Mutations in an antibody Fv designed against ribonuclease P protein

The target is the ribonuclease P protein component from Flavobacteriaceae: MFTFTKNEKLCKRDHIQQLFSAPDSHTIYPLKLLYTPIHTLQAPYQLLISVPKRTFKKAVHRNRLKRLIREAYRLQKHHLPHPTTPYALAIIYIGKELTTYQHIYHTLTQLIEKLNPNIKNDKI

The starting Fv, with VH and VL each numbered sequentially, is: VH: QVQLVQSGAEVKKPGASVKVSCKASGYTFDYSIIHWVRQAPGQGLEWIGYIFTFFDDTYYNQKFKNRVTMTRDTSTSTAYMELSRLRSEDTAVYYCARLYTDKKTETFFFDIWGQGTTLTVSS VL: DIQMTQSPSSLSASVGDRVTITCKASQSYRYNGYDNFNWYQQKPGKAPKLLIYAASNLQSGVPSRFSGSGSGTDFTLTISPVQAEDFATYYCQQYDNHLATFGAGTKLELK

Here is the predicted structure of the unmutated complex.
Amino acid sequence: MFTFTKNEKLCKRDHIQQLFSAPDSHTIYPLKLLYTPIHTLQAPYQLLISVPKRTFKKAVHRNRLKRLIREAYRLQKHHLPHPTTPYALAIIYIGKELTTYQHIYHTLTQLIEKLNPNIKNDKI
Amino acid sequence: QVQLVQSGAEVKKPGASVKVSCKASGYTFDYSIIHWVRQAPGQGLEWIGYIFTFFDDTYYNQKFKNRVTMTRDTSTSTAYMELSRLRSEDTAVYYCARLYTDKKTETFFFDIWGQGTTLTVSS
Amino acid sequence: DIQMTQSPSSLSASVGDRVTITCKASQSYRYNGYDNFNWYQQKPGKAPKLLIYAASNLQSGVPSRFSGSGSGTDFTLTISPVQAEDFATYYCQQYDNHLATFGAGTKLELK
């Protein structure tokens, strides 16, 4: 089933600091994807979603974009490989205006395609 | 090739403010955590705080919380530390340092330091 | 409040000696099975330089005469044999819950 639980959310300060200390990244406007392996994560992937306050002053706009990104991730995360080491992910909205769910969805599809070759996984 | 380059020496009177800059090169500044550390003449290292450059989030040592402000400008890859209401005991060398995370141990350390900025506070 | 007790505050040695510097943290901080504990060297007029991370891991480019040991709250830096360029001040440091705490320093002087 397509779920997104608390265990899949990147929230520990130490893990966020690790991710934001020289991460690998891919950019496809209006999204940026950061990633790094972290051995101490409690799930194969943990995700942080960021919409900068400097671009979107109103919380309702930030929350709408976060919901759209979360939904797109929830429906597409099954395309991620099963990693040998857990990965921290951040999806950052770098657009200057609101956009459609369709645009976010297809952009995330492209980002996942760029990410997958870089994930170290167990081949079965 | 990875460097932190700080602004030059400052001489200030008590009650004034100082703003020290720390310019990064050779890596992506937007994804870093910059710490500030000072050292009074003949004394040890004293941690001041940090800025998380992506989030513009700061955390300050309680000793400095009411007098220090850390900022950054991502367009110039520069971190700043401002110290206000200066006293003679603020005379020190001020360093910026990058927090690094070792991928194997997942522990934290300061791998790159600025050269230091000397601040003298005197009447 | 984390406290770091570093000993001795100073010591004298000759080139070729074996020296040890100790550091005791008021609390343990371990991460992924490693201590988040570091050693730095500082020469006069220069910024600190990382020597040892995660208690015992030698930083790249640091000579093998430097070694770190200990775990939990008790840590030791060993220099053997001491060289002329090693006369400096040494700081221990714990990174704990995003806070950095330094020891008071140990000045290593030529005897």

All structures and binding outcomes described here are predicted by computation, and none has been measured.

Trial 1 makes VH Tyr31Phe in CDR-H1. The tyrosine lies against target Phe20, Pro23, Lys32 and Leu34, with a backbone hydrogen bond to Ala22. The variant is predicted to bind better and becomes the working design. Phenylalanine loses that bond but keeps the packing and also reaches target Ile92. This largely hydrophobic patch probably prefers a ring without a hydroxyl.

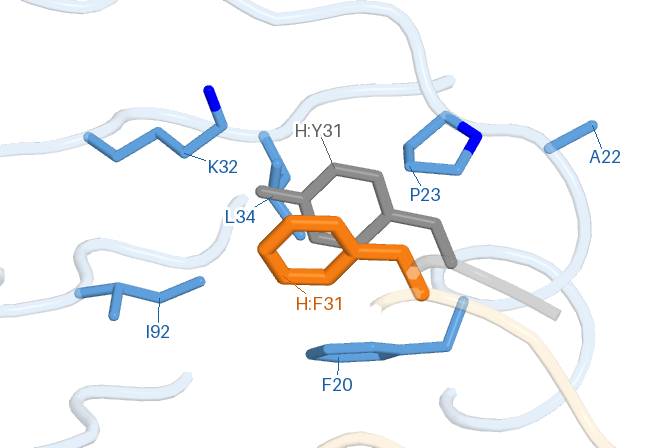
VH Tyr31Phe, with the old side chain in gray, the new one in orange, and target Phe20, Ala22, Pro23, Lys32, Leu34 and Ile92 in blue. Throughout, dashed lines are the polar contacts of just the one model drawn; a bond that most other predictions lack is treated as absent in the text.

Trial 2 tests VH Glu106Gln in CDR-H3. The glutamate touches target Ile38 and hydrogen-bonds to Gln18 and to the side chain and backbone of His39. Predicted affinity is much lower. Glutamine bonds to target Gln18 and the backbone of Pro37 and His39, but loses Ile38 and the bond to the histidine ring, which may need a charged acceptor.

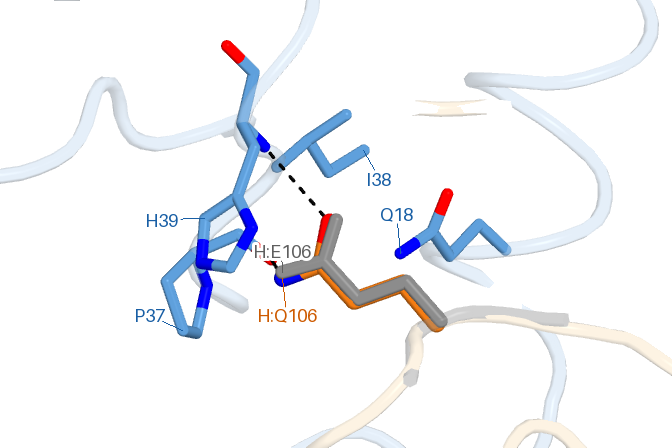
VH Glu106Gln with target Gln18, Pro37, Ile38 and His39.

In trial 3, VH Tyr100Phe alters a CDR-H3 residue that only grazes target Ser21 and Ala22. The mutation is predicted to be harmless, though it is not kept. Phenylalanine makes no lasting contact, and the hydroxyl appears to contribute little.

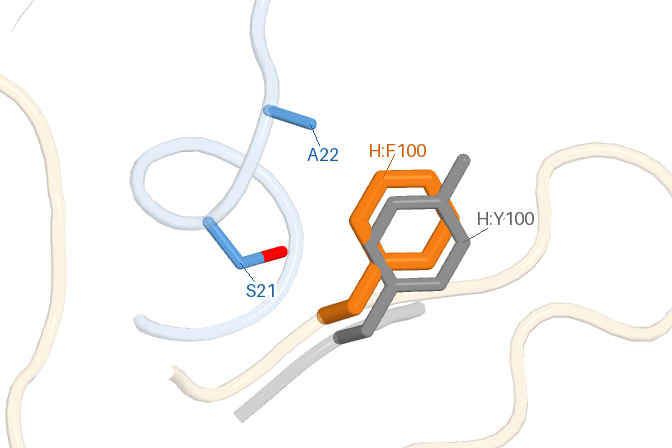
VH Tyr100Phe with target Ser21 and Ala22.

Trial 4 combines VH Tyr50Ser + VH Glu106Lys. The tyrosine, in CDR-H2, hydrogen-bonds to target Arg13, while the glutamate holds target Gln18, Ile38 and His39. The pair scores far below the working design. The variant cannot be placed reliably on the target, so its contacts are unknown. Charge reversal, loss of the ring or both could be responsible.

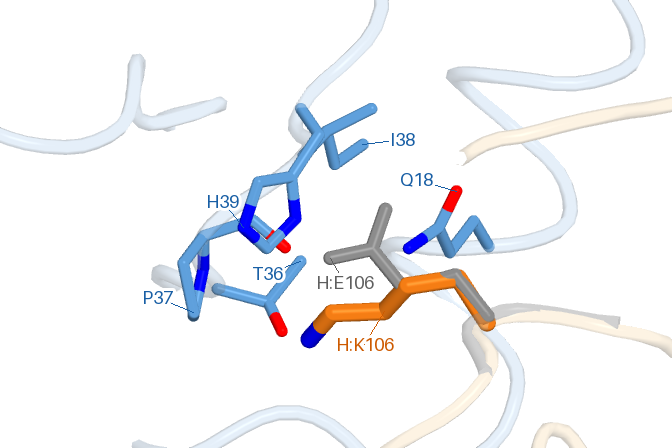
VH Glu106Lys, with the variant overlaid on the earlier design's pose, near target Gln18, Ile38 and His39.

Trial 5, VH Tyr50Ile, replaces only the tyrosine bonded to target Arg13. It is predicted to be harmful. Isoleucine merely brushes target Gln17, and its side chain cannot hydrogen-bond, a likely drawback beside these polar residues.

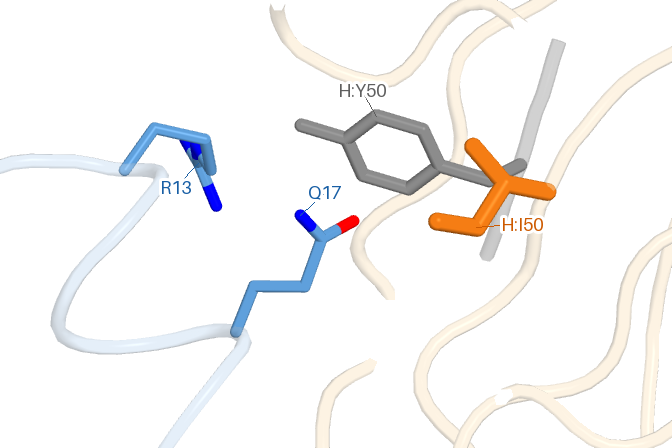
VH Tyr50Ile with target Arg13 and Gln17.

Trial 6 makes VH Phe108Leu + VL His98Leu. The CDR-H3 phenylalanine covers target Asp14, Gln17 and Gln18, and the CDR-L3 histidine meets target Arg13 and Gln17. The variant is predicted to bind worse. VL Leu98 retains only target Gln17, and VH Leu108 has no stable partner. Leucine may cover this helix less well than a flat ring, but the two effects cannot be separated.

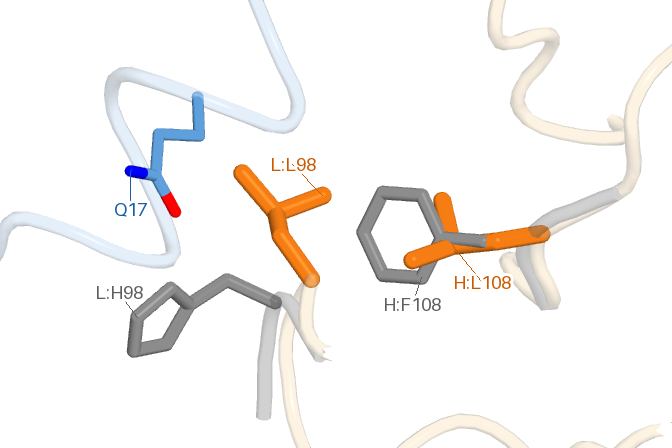
VH Phe108Leu + VL His98Leu near target Gln17, with the old binder overlaid on the new pose.

In trial 7, VH Asp57Glu lengthens a CDR-H2 side chain in marginal contact with target Arg13. Predicted affinity is higher, and the mutation joins the working design. The glutamate has no consistent target contact to explain this. Elsewhere, some contacts lapse while VH Phe52, Phe54 and Lys103 gain target Phe20, Ser50 and Thr36, respectively, so the benefit may be indirect.

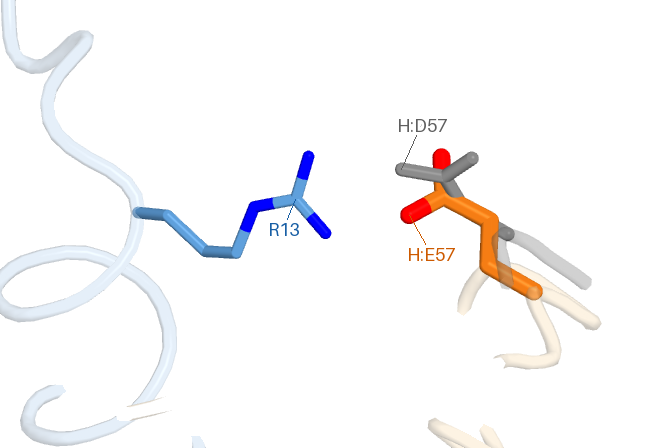
VH Asp57Glu with target Arg13.

Trial 8 tests VH Phe54Val, at a CDR-H2 ring resting on target Phe20, Ser50 and Ile92. It scores far below the working design. Valine still meets target Phe20 and Ile92 but misses Ser50, and VH Phe31 and Ser32 lose their hold on target Phe20. The ring's bulk probably keeps this hydrophobic cluster filled.

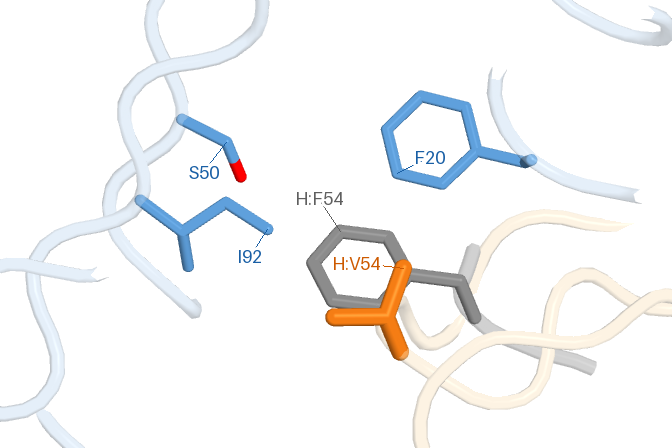
VH Phe54Val with target Phe20, Ser50 and Ile92.

Trial 9, VH Phe55Tyr, adds a hydroxyl to the neighboring ring, which nestles among target Ile16, Phe20 and Leu48. The variant is predicted to bind much worse. Tyrosine only skims target Ile16, Leu48 and Ser50. Burying a hydroxyl without a partner is costly, which may keep the ring from seating.

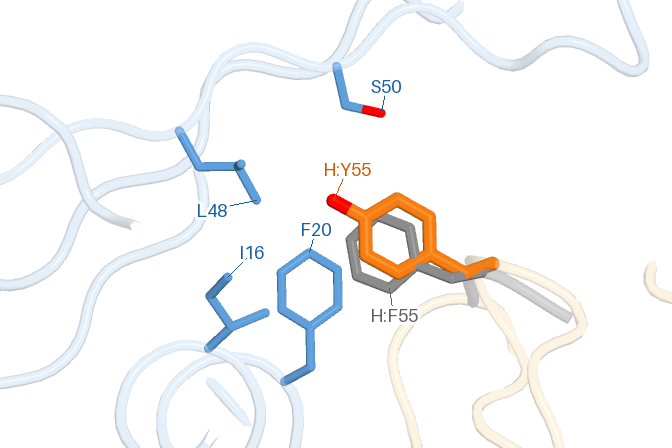
VH Phe55Tyr with target Ile16, Phe20, Leu48 and Ser50.

In trial 10, VH Phe31Val shrinks the residue spanning target Phe20, Pro23, Lys32, Leu34 and Ile92. Predicted affinity is lower. Valine falls short of target Lys32 and Ile92, suggesting that this position needs reach as well as hydrophobicity.

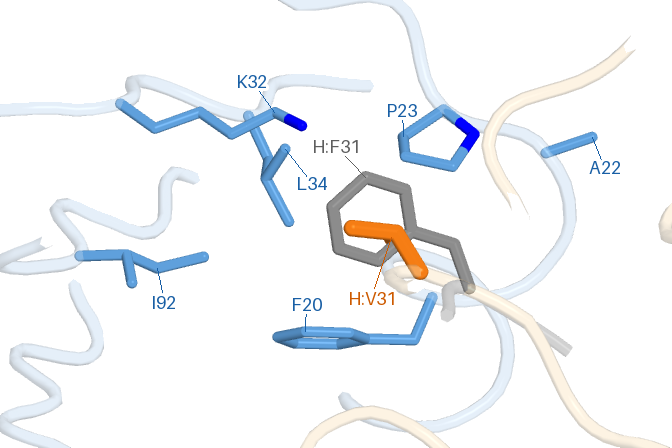
VH Phe31Val with target Phe20, Pro23, Lys32, Leu34 and Ile92.

Trial 11 combines VH Glu106Gly + VL His98Tyr. The glutamate engages target Ile38 and His39, and the histidine now hydrogen-bonds to target Arg13. Together the mutations are predicted to be very harmful. Glycine leaves only a faint contact with target Gln18, while tyrosine leans on target Arg13 without the bond. Loss of the carboxylate is a plausible cause, given trial 2, although either mutation may contribute.

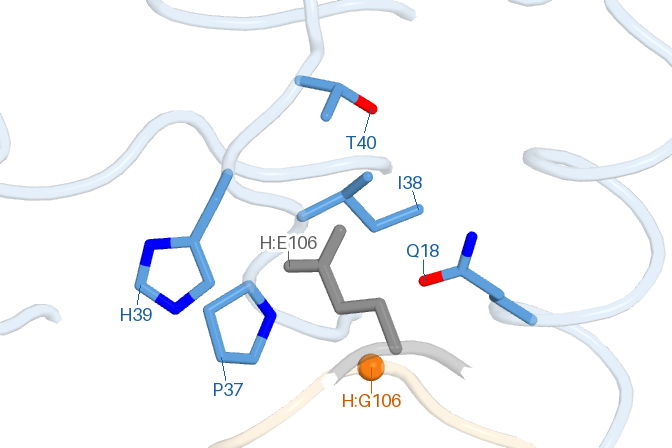
VH Glu106Gly with target Gln18, Ile38 and His39.

Trial 12 makes VH Tyr50Leu, where the tyrosine now only lightly touches target Arg13 and Gln17. The variant scores below the working design. Leucine finds no regular partner. Such faint contacts explain little, but this and the isoleucine result suggest that an aliphatic group cannot replace the polar ring.

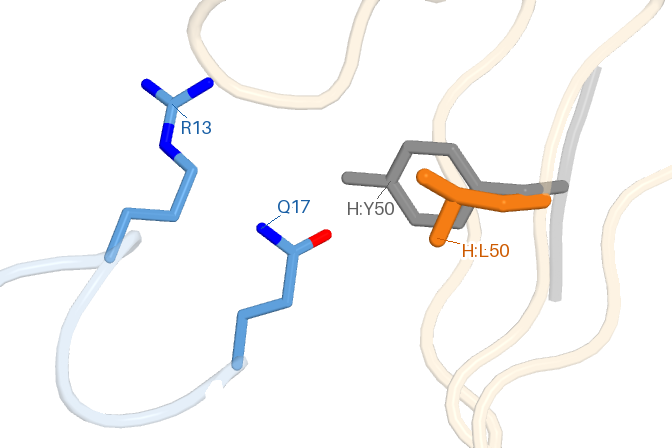
VH Tyr50Leu with target Arg13 and Gln17.

Trial 13 tests VL Tyr31Lys + VL His98Gly. The CDR-L1 tyrosine lies against target Asp14 and hydrogen-bonds to His15, Gln18 and Thr40, while the binder's histidine bonds to target Arg13. The pair is predicted to be helpful, and both are carried forward. Lysine forms a salt bridge with target Asp14, glycine makes only glancing contacts, and VH Tyr59 settles against target Arg13. The charge pair, the freed space or both may account for the gain.

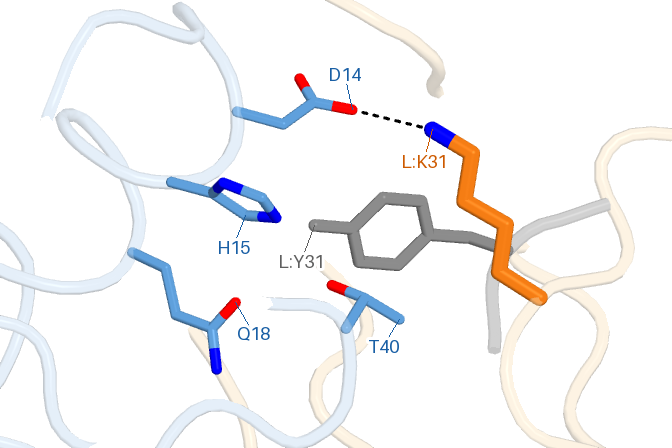
VL Tyr31Lys with target Asp14, His15, Gln18 and Thr40.

In trial 14, VH Phe31Met replaces a ring that now contacts target Phe20, Lys32 and Leu34. The variant scores above the working design and takes its place. Methionine keeps target Phe20 and Leu34, and VH Thr101 gains a backbone hydrogen bond to target Ser21. A long, flexible nonpolar chain may fit this patch more easily than a rigid ring.

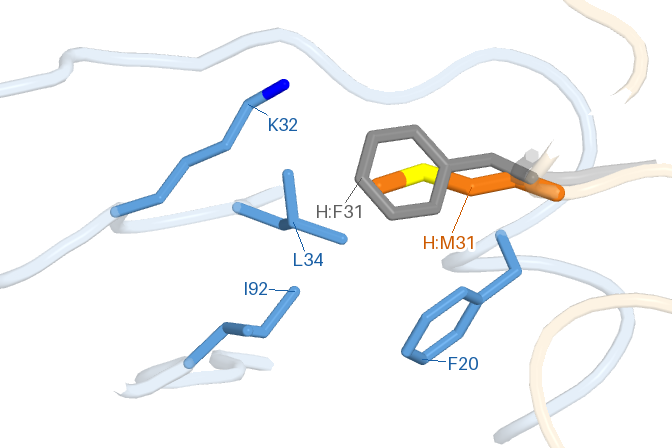
VH Phe31Met with target Phe20, Lys32, Leu34 and Ile92.

Trial 15 makes VH Tyr59Asp, at the CDR-H2 tyrosine resting on target Arg13. Predicted affinity is essentially unchanged, and the tyrosine stays. Aspartate forms a salt bridge with the arginine, but this may be offset by loss of the ring's packing and of the hydrogen bond from VL Asn97 to the same residue.

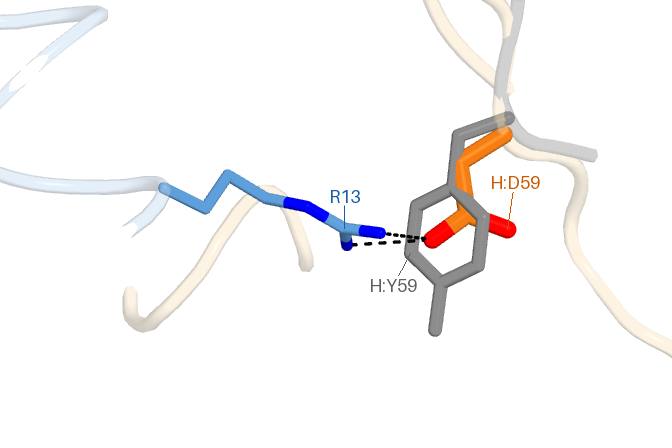
VH Tyr59Asp with target Arg13.

Trial 16 combines VH Glu106Thr + VL Tyr95Ile. The glutamate contacts target Gln18, Ile38 and His39, and the CDR-L3 tyrosine hydrogen-bonds to target Gln17. The variant is predicted to bind far worse. Threonine makes a backbone bond to target Gln18 and touches His39 without bonding to it, while isoleucine loses contact. Either loss of polar pairing could explain the result.

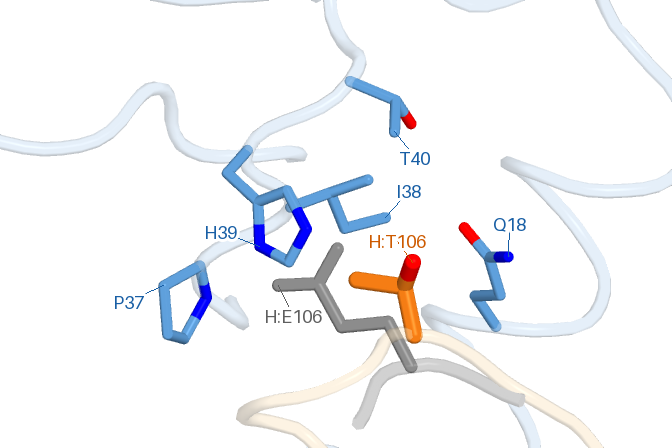
VH Glu106Thr with target Gln18, Ile38 and His39.

Trial 17, VH Met31Asp, replaces the methionine lying on target Phe20 and Leu34. Predicted affinity is much lower. Aspartate forms a salt bridge with target Lys32 and touches Pro23 and Leu34, but gives up Phe20. The ion pair probably cannot repay the cost of placing a charge on a hydrophobic surface.

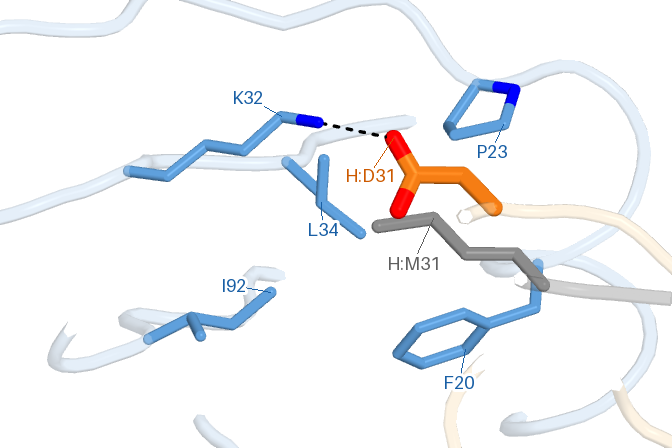
VH Met31Asp with target Phe20, Pro23, Lys32 and Leu34.

The best design overall comes from trial 14 and is predicted to bind far better than the start. It carries VH Tyr31Met + VH Asp57Glu + VL Tyr31Lys + VL His98Gly: VH: QVQLVQSGAEVKKPGASVKVSCKASGYTFDMSIIHWVRQAPGQGLEWIGYIFTFFDETYYNQKFKNRVTMTRDTSTSTAYMELSRLRSEDTAVYYCARLYTDKKTETFFFDIWGQGTTLTVSS VL: DIQMTQSPSSLSASVGDRVTITCKASQSYRKNGYDNFNWYQQKPGKAPKLLIYAASNLQSGVPSRFSGSGSGTDFTLTISPVQAEDFATYYCQQYDNGLATFGAGTKLELK

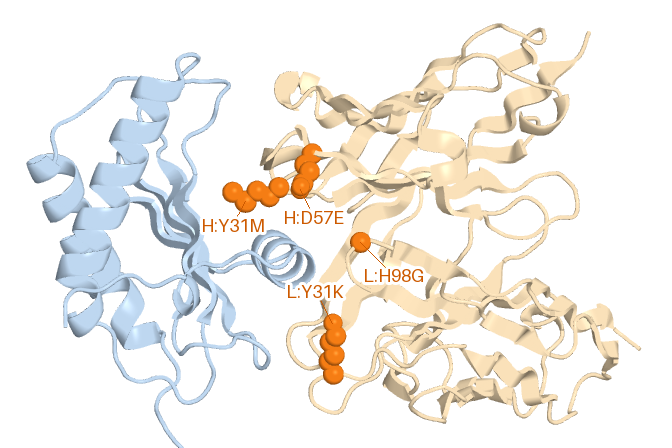
The final complex, with the target in pale blue, the binder in pale orange and the side chains changed from the start as orange spheres.

The predictions favor a binder that surrounds target Phe20 and its neighbors Ile16, Leu34, Leu48 and Ile92 with large nonpolar side chains. VH Phe52, Phe54 and Phe55 do this together with VH position 31, where methionine is preferred and phenylalanine comes next. Shorter side chains, hydroxyls and negative charge are disfavored where tried in this cluster.

Around it, the predictions favor matched polar partners: glutamate at VH 106 for target His39, where even glutamine is a poor substitute, and tyrosine over an aliphatic residue at VH 50 for target Arg13 and Gln17. Lysine at VL 31, facing target Asp14, is favored in combination with glycine at VL 98, and glutamate at VH 57 is favored for no clear structural reason. VH Phe108 and VL Tyr95 seem worth keeping against the target helix, although neither is tested alone. A new salt bridge brings no predicted gain where it displaces packing against target Phe20 or Arg13.